Side-chain edits in a nanobody against a type 11 methyltransferase

The target was a type 11 methyltransferase from Actinomycetes.

Target sequence: MDMDPRVRRRYEVYDEDQRLRRPGLGDLVRLRTWDIFDRYVPTGVRVADIGGGPGIHADRLARGDREVLLFDPMPGHVEIARGRGTFQAEIAEARQVPLDDASVDVVLLMGPLYHLVEPEDRLAALREAARVLRPGGLILAEIITRYAWVMDATGKGLLGEPGTWDDFDWIARTGVSKDPDQVVDGSFFAYFHRPEELRAELTQAGFEDVELLAVEGFAGLFGDLAERMREPGDLLRALRITEAEPSMLGASAHVLGLARSCPNPASR

Starting nanobody sequence: QLQLVESGGGLVQAGGSMRLSCAASGSFRMFTTGWHRQAPGKQRELVAATFLRKTDYDDSVKGRFTISRDNTKNTVYLQMNSLKVEDTAVYYCARTHPFAPDYLYWGQGTQVTVSS

This is the structural model for those sequences.
């Protein structure tokens, strides 16, 4: 399987976001995500981490008595992931995973959906997840919400830059970055969801019992987040109380969708 | 071909000034853009970053370097004043999205050499 040159070039640019802009937020997202994993992903199960990057989540889950298989389209990600030594990793992209039907208990889809701008491509990835899941198996799928940008700029006091209001409006209306050449090098190309769109896409792919959880929730706006994350326990507890509240979902930069594959395939 | 093109490097005497440019092909002004540098035998290090009107600097360059941008030209600048021999390095422009870190891209680099 030949790697898309645009994906290969993205591998050459390493994870600098945490270093450039967002002290504390990366820790919040990680701890929230791992809290959700601890609550929903049983031990003793087989997990496919599809689009798992360098394997941060896969490693956490594998150390907690789970058999993990990681797939990522970037050879460099897979090399780093294999080097962790706690799980197996292979090169693959989310729409064509080298696993048999009904072979895993849990699928993580923690990134591919925002890379797939066309709805048909997102549905293909979700249907591939449904294919590899055993009946009644669990998917956890992550999105970035359409409002993440304007909320981030607001919380940091950075509103008012000339031209940015058109960008915020465009993303809120369309979900797509404003660059019309969105697949060329240097261009930003991603899809940002309304939370209800994730529910609809999971349902359309055949999943049931959809639950949406805010990751950062209201805490993404805090200007002092790095300081709060030195002792995060009370904040994490507060976020658990509000995570499933429908009115809180759009206020979160990241949302996780949890859903179950159909338990009786013969009734399809 | 490459999404970020650095220019403006070269040879300069200690105490001198130089301006680097990072021109981008498609643009979305919501990116974080940063300058990194790598001296021979050393790790690449962040020098300066900008997102909207916010700027951040490494302590070693505060007061001497200024990052700025021109959104109409999709270009980010690094003005380097009071240059020191230890500023000698290849300077790289990098761009990232705050919520989709996979979009951190590097330019090809431009050499800055500060002679004593």
């Amino acid at each position: 399987m030949d790697m898309d040159p645009r994906v290969r070039r993205r591998y050459e640019v390493y994870d600098e976001d945490q270093r450039l802009r967002r002290p504390g937020l990366g820790d919040l997202v990680r701890l929230r995500t791992w809290d959700i994993f601890d609550r929903y992903v049983p031990t003793g199960v087989r997990v496919a981490d599809i689009g798992g990057g360098p394997g941060i989540h896969a490693d956490r889950l594998a150390r907690g008595d789970r058999e993990v298989l990681l797939f990522d389209p970037m050879p460099g990600h897979v090399e780093i992931a294999r080097g962790r030594g706690t799980f197996q990793a292979e090169i693959a992209e989310a729409r064509q995973v080298p696993l048999d039907d009904a072979s895993v208990d849990v699928v993580l889809l923690m990134g591919p959906l925002y890379h797939l701008v066309e709805p048909e491509d997102r549905l293909a990835a979700l249907r591939e997840a449904a294919r590899v899941l055993r009946p009644g198996g669990l998917i956890l799928a992550e999105i970035i919400t359409r409002y993440a940008w304007v909320m981030d700029a607001t919380g940091k006091g950075l509103l008012g830059e000339p031209g940015t209001w058109d960008d915020f409006d465009w993303i809120a209306r369309t979900g797509v970055s404003k660059d019309p050449d969105q697949v060329v090098d240097g261009s930003f190309f991603a899809y940002f969801h309304r939370p209800e769109e994730l529910r609809a896409e999971l349902t359309q792919a055949g999943f049931e019992d959809v639950e949406l959880l805010a990751v950062e929730g209201f805490a993404g706006l805090f200007g002092d987040l790095a300081e709060r994350m030195r002792e995060p326990g009370d904040l994490l507890r507060a976020l658990r109380i509000t995570e499933a509240e429908p009115s809180m979902l759009g206020a979160s930069a990241h949302v996780l969708g949890l859903a179950r594959s159909c338990p009786n395939p013969a009734s399809r | 071909q490459l999404q970020l093109v650095e220019s403006g490097g070269g040879l300069v005497q200690a105490g001198g000034s130089m301006r680097l440019s990072c021109a981008a092909s498609g643009s979305f002004r919501m990116f974080t853009t940063g300058w990194h540098r790598q001296a021979p035998g050393k790790q690449r290090e962040l020098v300066a970053a900008t997102f909207l009107r916010k700027t951040d600097y490494d302590d070693s360059v505060k007061g001497r370097f200024t990052i700025s941008r021109d959104n109409t030209k999709n270009t980010v600048y690094l003005q380097m004043n009071s240059l020191k021999v230890e500023d000698t390095a290849v300077y790289y422009c990098a761009r990232t999205h705050p919520f989709a870190p996979d979009y951190l891209y590097w330019g090809q680099g431009t050499q800055v050499t500060v002679s004593s």

All structures and binding effects were computed rather than measured, and may be mistaken.

In trial 1, the L52D and L104K variant was predicted to bind less tightly than the parent, meaning the best design so far. Binder L52 had rested against target L158 and E161, and binder L104 against target V13 and Y14. The variant could not be placed reliably, but both edits put charge beside nonpolar side chains, and the aspartate may also have repelled target E161.

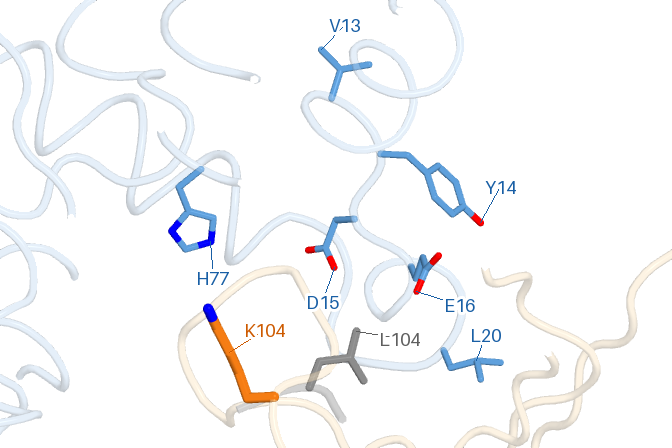
L104K near target V13 and Y14, with the old side chain gray, the new one orange and target residues blue. Throughout, dashed lines are the polar contacts of just the one model drawn; only those that persist from model to model count as bonds in the text.

In trial 2, F28K and R53Y were expected to leave the binder far less able to bind. Binder F28 had made no lasting contact, whereas R53 had hydrogen-bonded to the target backbone at G157, L158 and L159. No dependable structure emerged. Tyrosine probably could not replace arginine's several hydrogen-bond donors, although F28K may have contributed.

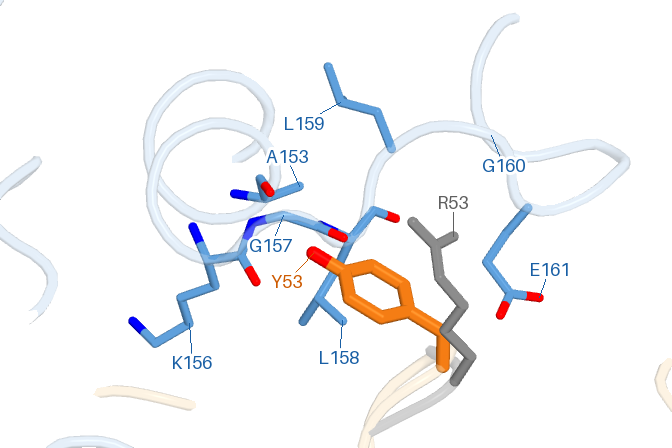
R53Y, overlaid on the parent's pose, beside target G157, L158, L159 and E161.

Trial 3 paired R29S with P98V, and predicted affinity went down. Binder R29 had formed a salt bridge with target D167 and a hydrogen bond to the backbone of target G163, while binder P98 had touched target R21 and W149. The new pose was uncertain, but a short, neutral serine could not have kept that salt bridge.

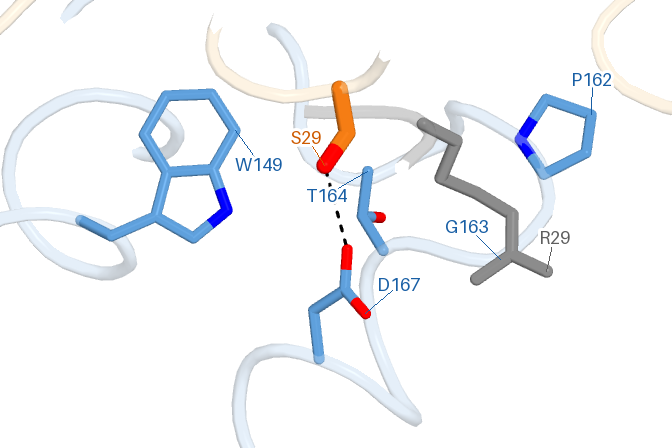
R29S near target G163, T164 and D167.

Trial 4 assessed F28S and Y103E, and the binder underperformed the parent in prediction. Binder Y103 had lain against target H115, F188 and F189, with hydrogen bonds to H115 and the F189 backbone. Two aromatic rings were removed at once, and without a reliable pose neither could take the blame.

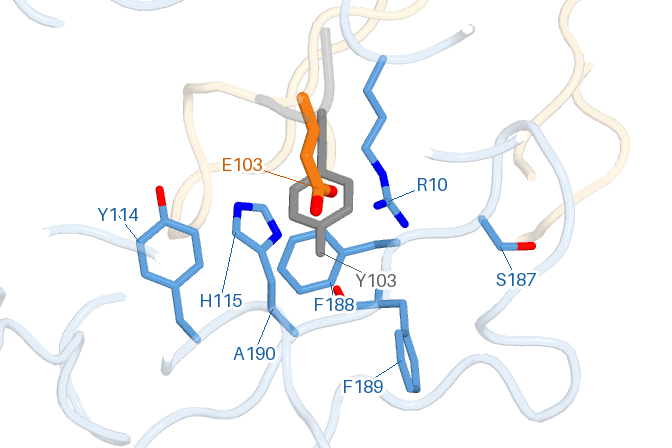
Y103E, overlaid on the parent's pose, near target H115, F188 and F189.

In trial 5, the H97F and Y103E variant was predicted to bind more tightly than the parent. Binder residue 97 gave up its hydrogen bond to target W149, kept target F188 and F192, and reached target Y114 and I144, a largely nonpolar setting that plausibly suited phenylalanine. Binder E103 lost the tyrosine's contacts with target F188 and F189 but hydrogen-bonded to both target Y114 and H115. Y103E had now appeared in a losing pair and a winning one, a warning against judging an edit by its pair. Both edits were carried forward.

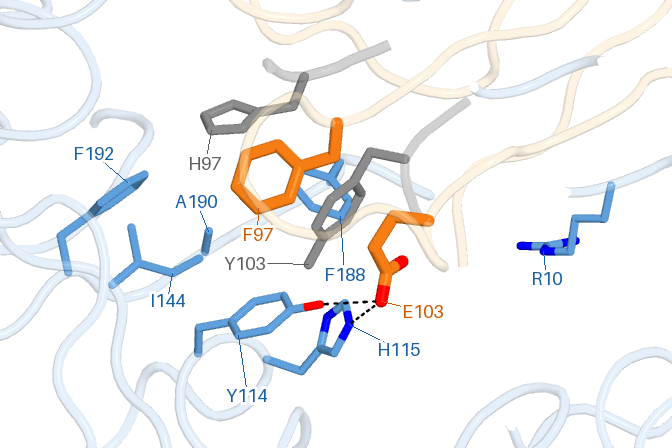
H97F and Y103E among target Y114, H115, I144, F188 and F192.

In trial 6, F51I and E103D were expected to leave the binder about as able to bind, and the parent stayed. Binder residue 51 still touched target L20 and traded target L158 for W149. The shorter D103 kept the hydrogen bonds to target Y114 and H115, suggesting that either carboxylate could serve as their acceptor.

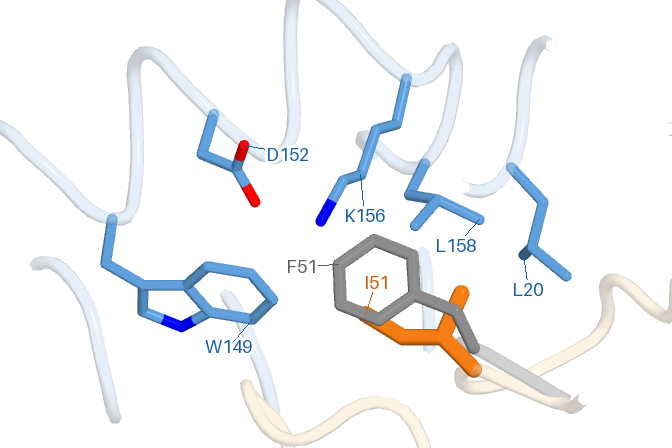
F51I near target L20, W149 and L158.

Trial 7 combined R29T and E103I, and computed affinity fell. Threonine only grazed target D167, losing the salt bridge and the bond to the target G163 backbone. Isoleucine, whose side chain cannot hydrogen-bond, lost hold of target Y114 and H115. Either loss could have explained the decline.

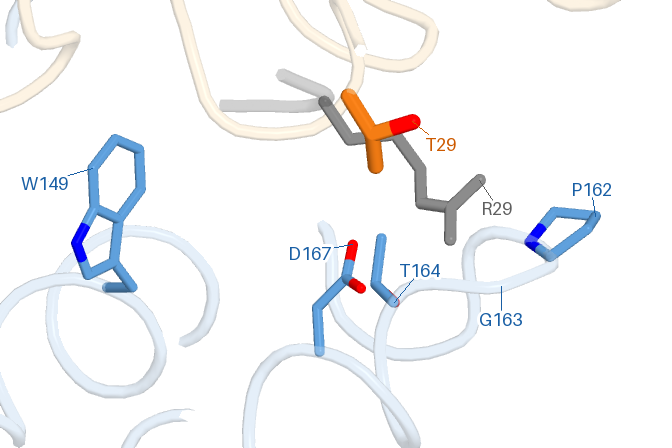
R29T near target W149, G163 and D167.

Trial 8 assessed G26Y and E103S, and the modelled binder fell short of the parent. Tyrosine settled against target S187 and F188, which glycine had only brushed, while serine kept the hydrogen bond to target Y114 but not H115. That missing bond may have mattered, but the whole pose also moved, obscuring the cause.

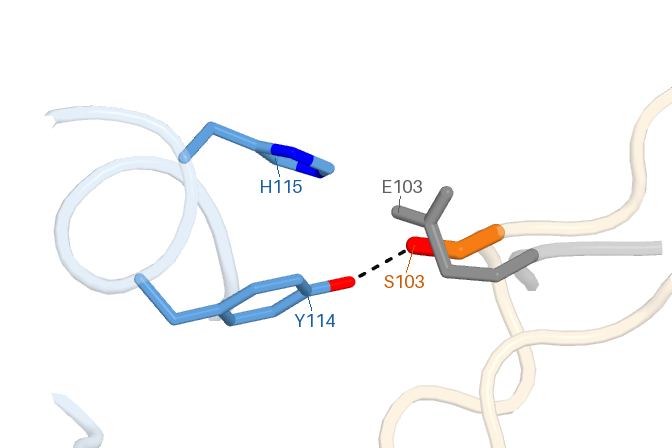
E103S beside target Y114 and H115.

In trial 9, the F28V and D102E variant was predicted to bind less tightly than the parent. In this parent, unlike the starting design, binder F28 nestled among target I171, S177, F188 and F192. The smaller valine held none of them, while binder residue 102 touched target P54 either way. Loss of the ring seemed the likelier cause.

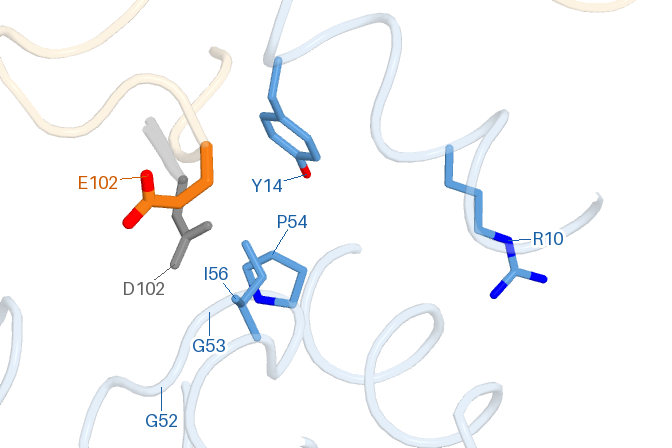
D102E near target Y14, P54 and I56.

In trial 10, R53G and T96F were expected to leave the binder less able to bind. Glycine lost arginine's hydrogen bonds to the target backbone at G157 to L159 and its salt bridge with target E161. Binder F96 lay against target Y14 and D17 but gave up threonine's hydrogen bond to the latter. The added packing apparently did not repay the polar losses.

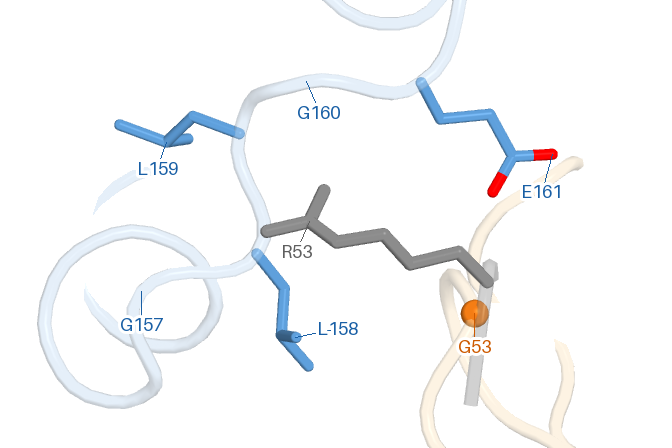
R53G beside the target loop from G157 to E161.

Trial 11 introduced M30D and A100P, and predicted affinity dropped sharply. Binder M30 had sat against target W149 and F192, and binder A100 against target Y114. No trustworthy pose was obtained. Burying a charge among aromatic rings would be costly, and proline might have distorted the binder's CDR3 loop.

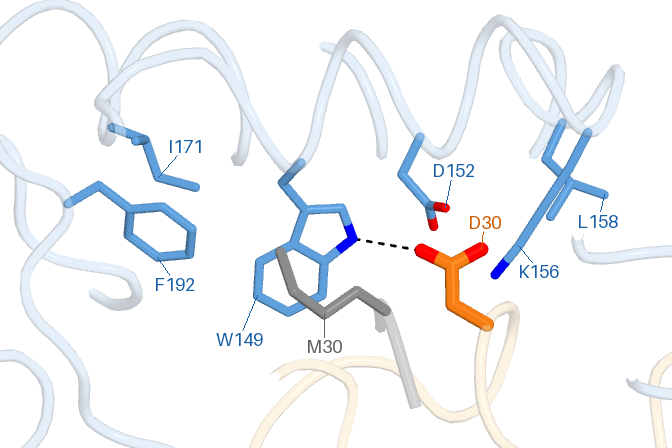
M30D near target W149, D152 and F192.

Trial 12 assessed L52F and P98V, and the binder was predicted to outperform the parent. In CDR2, F52 kept leucine's contacts with target L158 and E161 and extended to target W149 and T164. Binder V98 met target R21 just as proline had. The broader ring was the more evident explanation, though it was not tested alone. Both edits were carried forward.

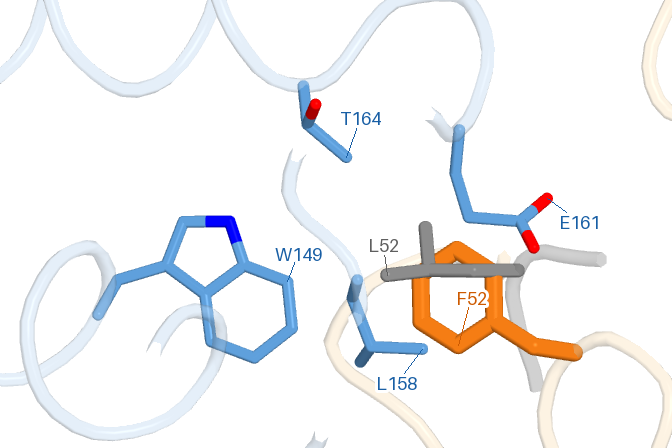
L52F among target W149, L158, E161 and T164.

In trial 13, the T50I and D56E variant was predicted to bind about as tightly as the parent, which was retained. Binder residue 50 only skimmed target L20 in either form. Binder residue 56 exchanged a salt bridge with target R19 for contact with target L20, perhaps a roughly even trade.

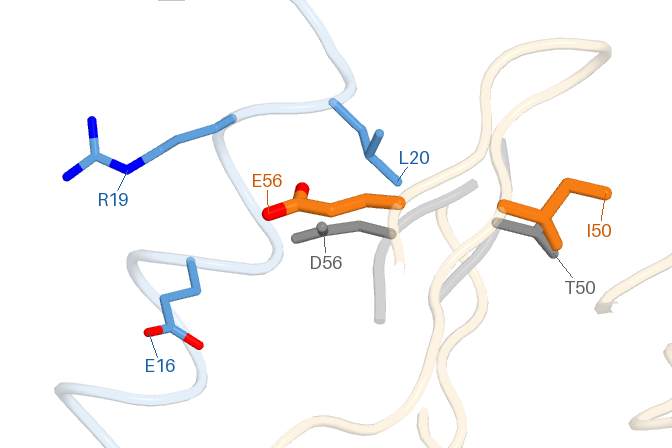
D56E and T50I near target E16, R19 and L20.

In trial 14, A49F and K54L were expected to leave the binder better able to bind. Both CDR2 positions had already touched target L20. Phenylalanine offered it more nonpolar surface, and leucine removed a charge while also reaching target L158. Better cover for these two target leucines was a plausible reason, although the pose shifted and binder R53 also regained a hydrogen bond to the target G157 backbone. Both edits were carried forward.

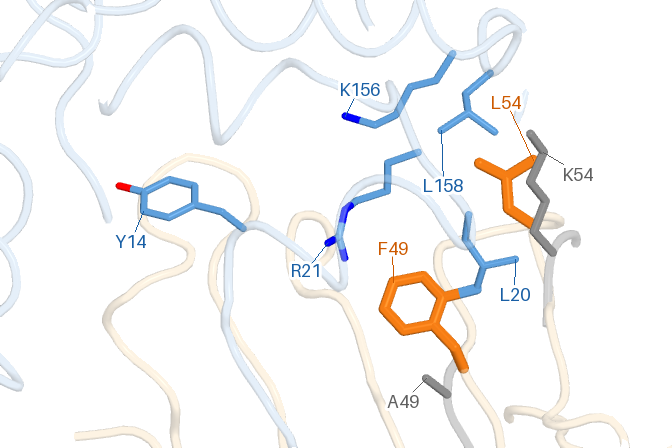
K54L and A49F near target L20 and L158.

Trial 15 paired F52Y with T55S, and predicted affinity stayed about level, so the parent was kept. Tyrosine touched target W149, L158, E161 and T164 as phenylalanine had, suggesting that its hydroxyl added little. Binder residue 55 went from no stable contact to a glancing one with target L20.

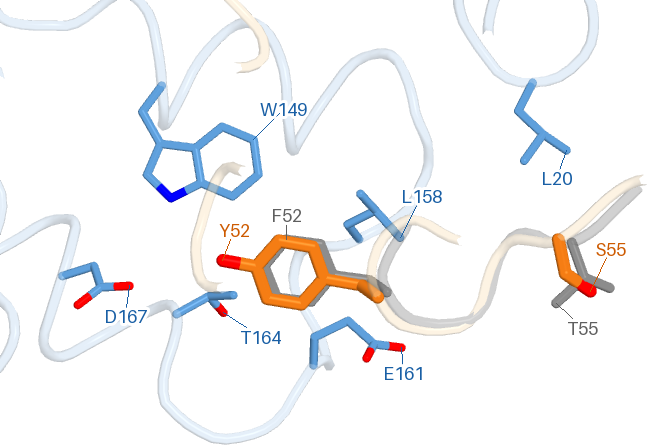
F52Y and T55S near target L20, W149, L158, E161 and T164.

The best design overall came from trial 14. It carried A49F, L52F, K54L, H97F, P98V and Y103E, had a confidently modelled interface, and was predicted to bind far better than the start.

Final sequence: QLQLVESGGGLVQAGGSMRLSCAASGSFRMFTTGWHRQAPGKQRELVAFTFFRLTDYDDSVKGRFTISRDNTKNTVYLQMNSLKVEDTAVYYCARTFVFAPDELYWGQGTQVTVSS

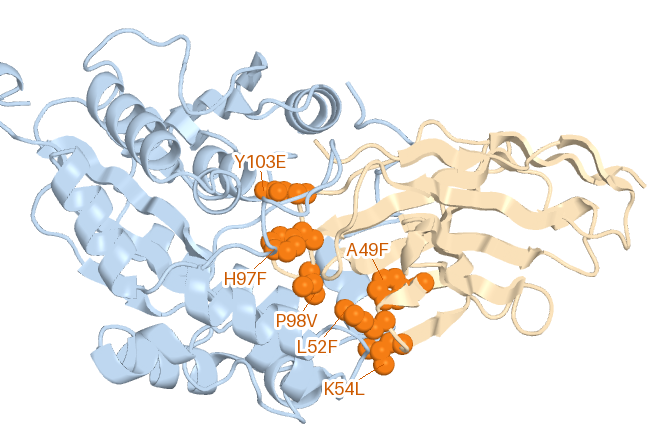
The final complex, with the target pale blue, the binder pale orange and side chains that differ from the start as orange spheres.

Against this target, the predictions favored two groups of nonpolar binder side chains. F28, M30, F97 and F99 covered the surface around target I144, W149, F188 and F192. In CDR2, F49, L54, a hydrophobic residue at 51 and an aromatic ring at 52 covered target L20, W149 and L158. They also favored polar anchors on the binder: R29 for target D167, R53 for the target loop from G157 to E161, and, alongside F97, an acidic residue at 103 for target Y114 and H115.

Because edits came in pairs, the warnings were less certain for any single position. The predictions argued against replacing either arginine, shrinking binder F28, swapping the acid at 103 for serine or isoleucine, and putting charge at binder positions 30, 52 or 104.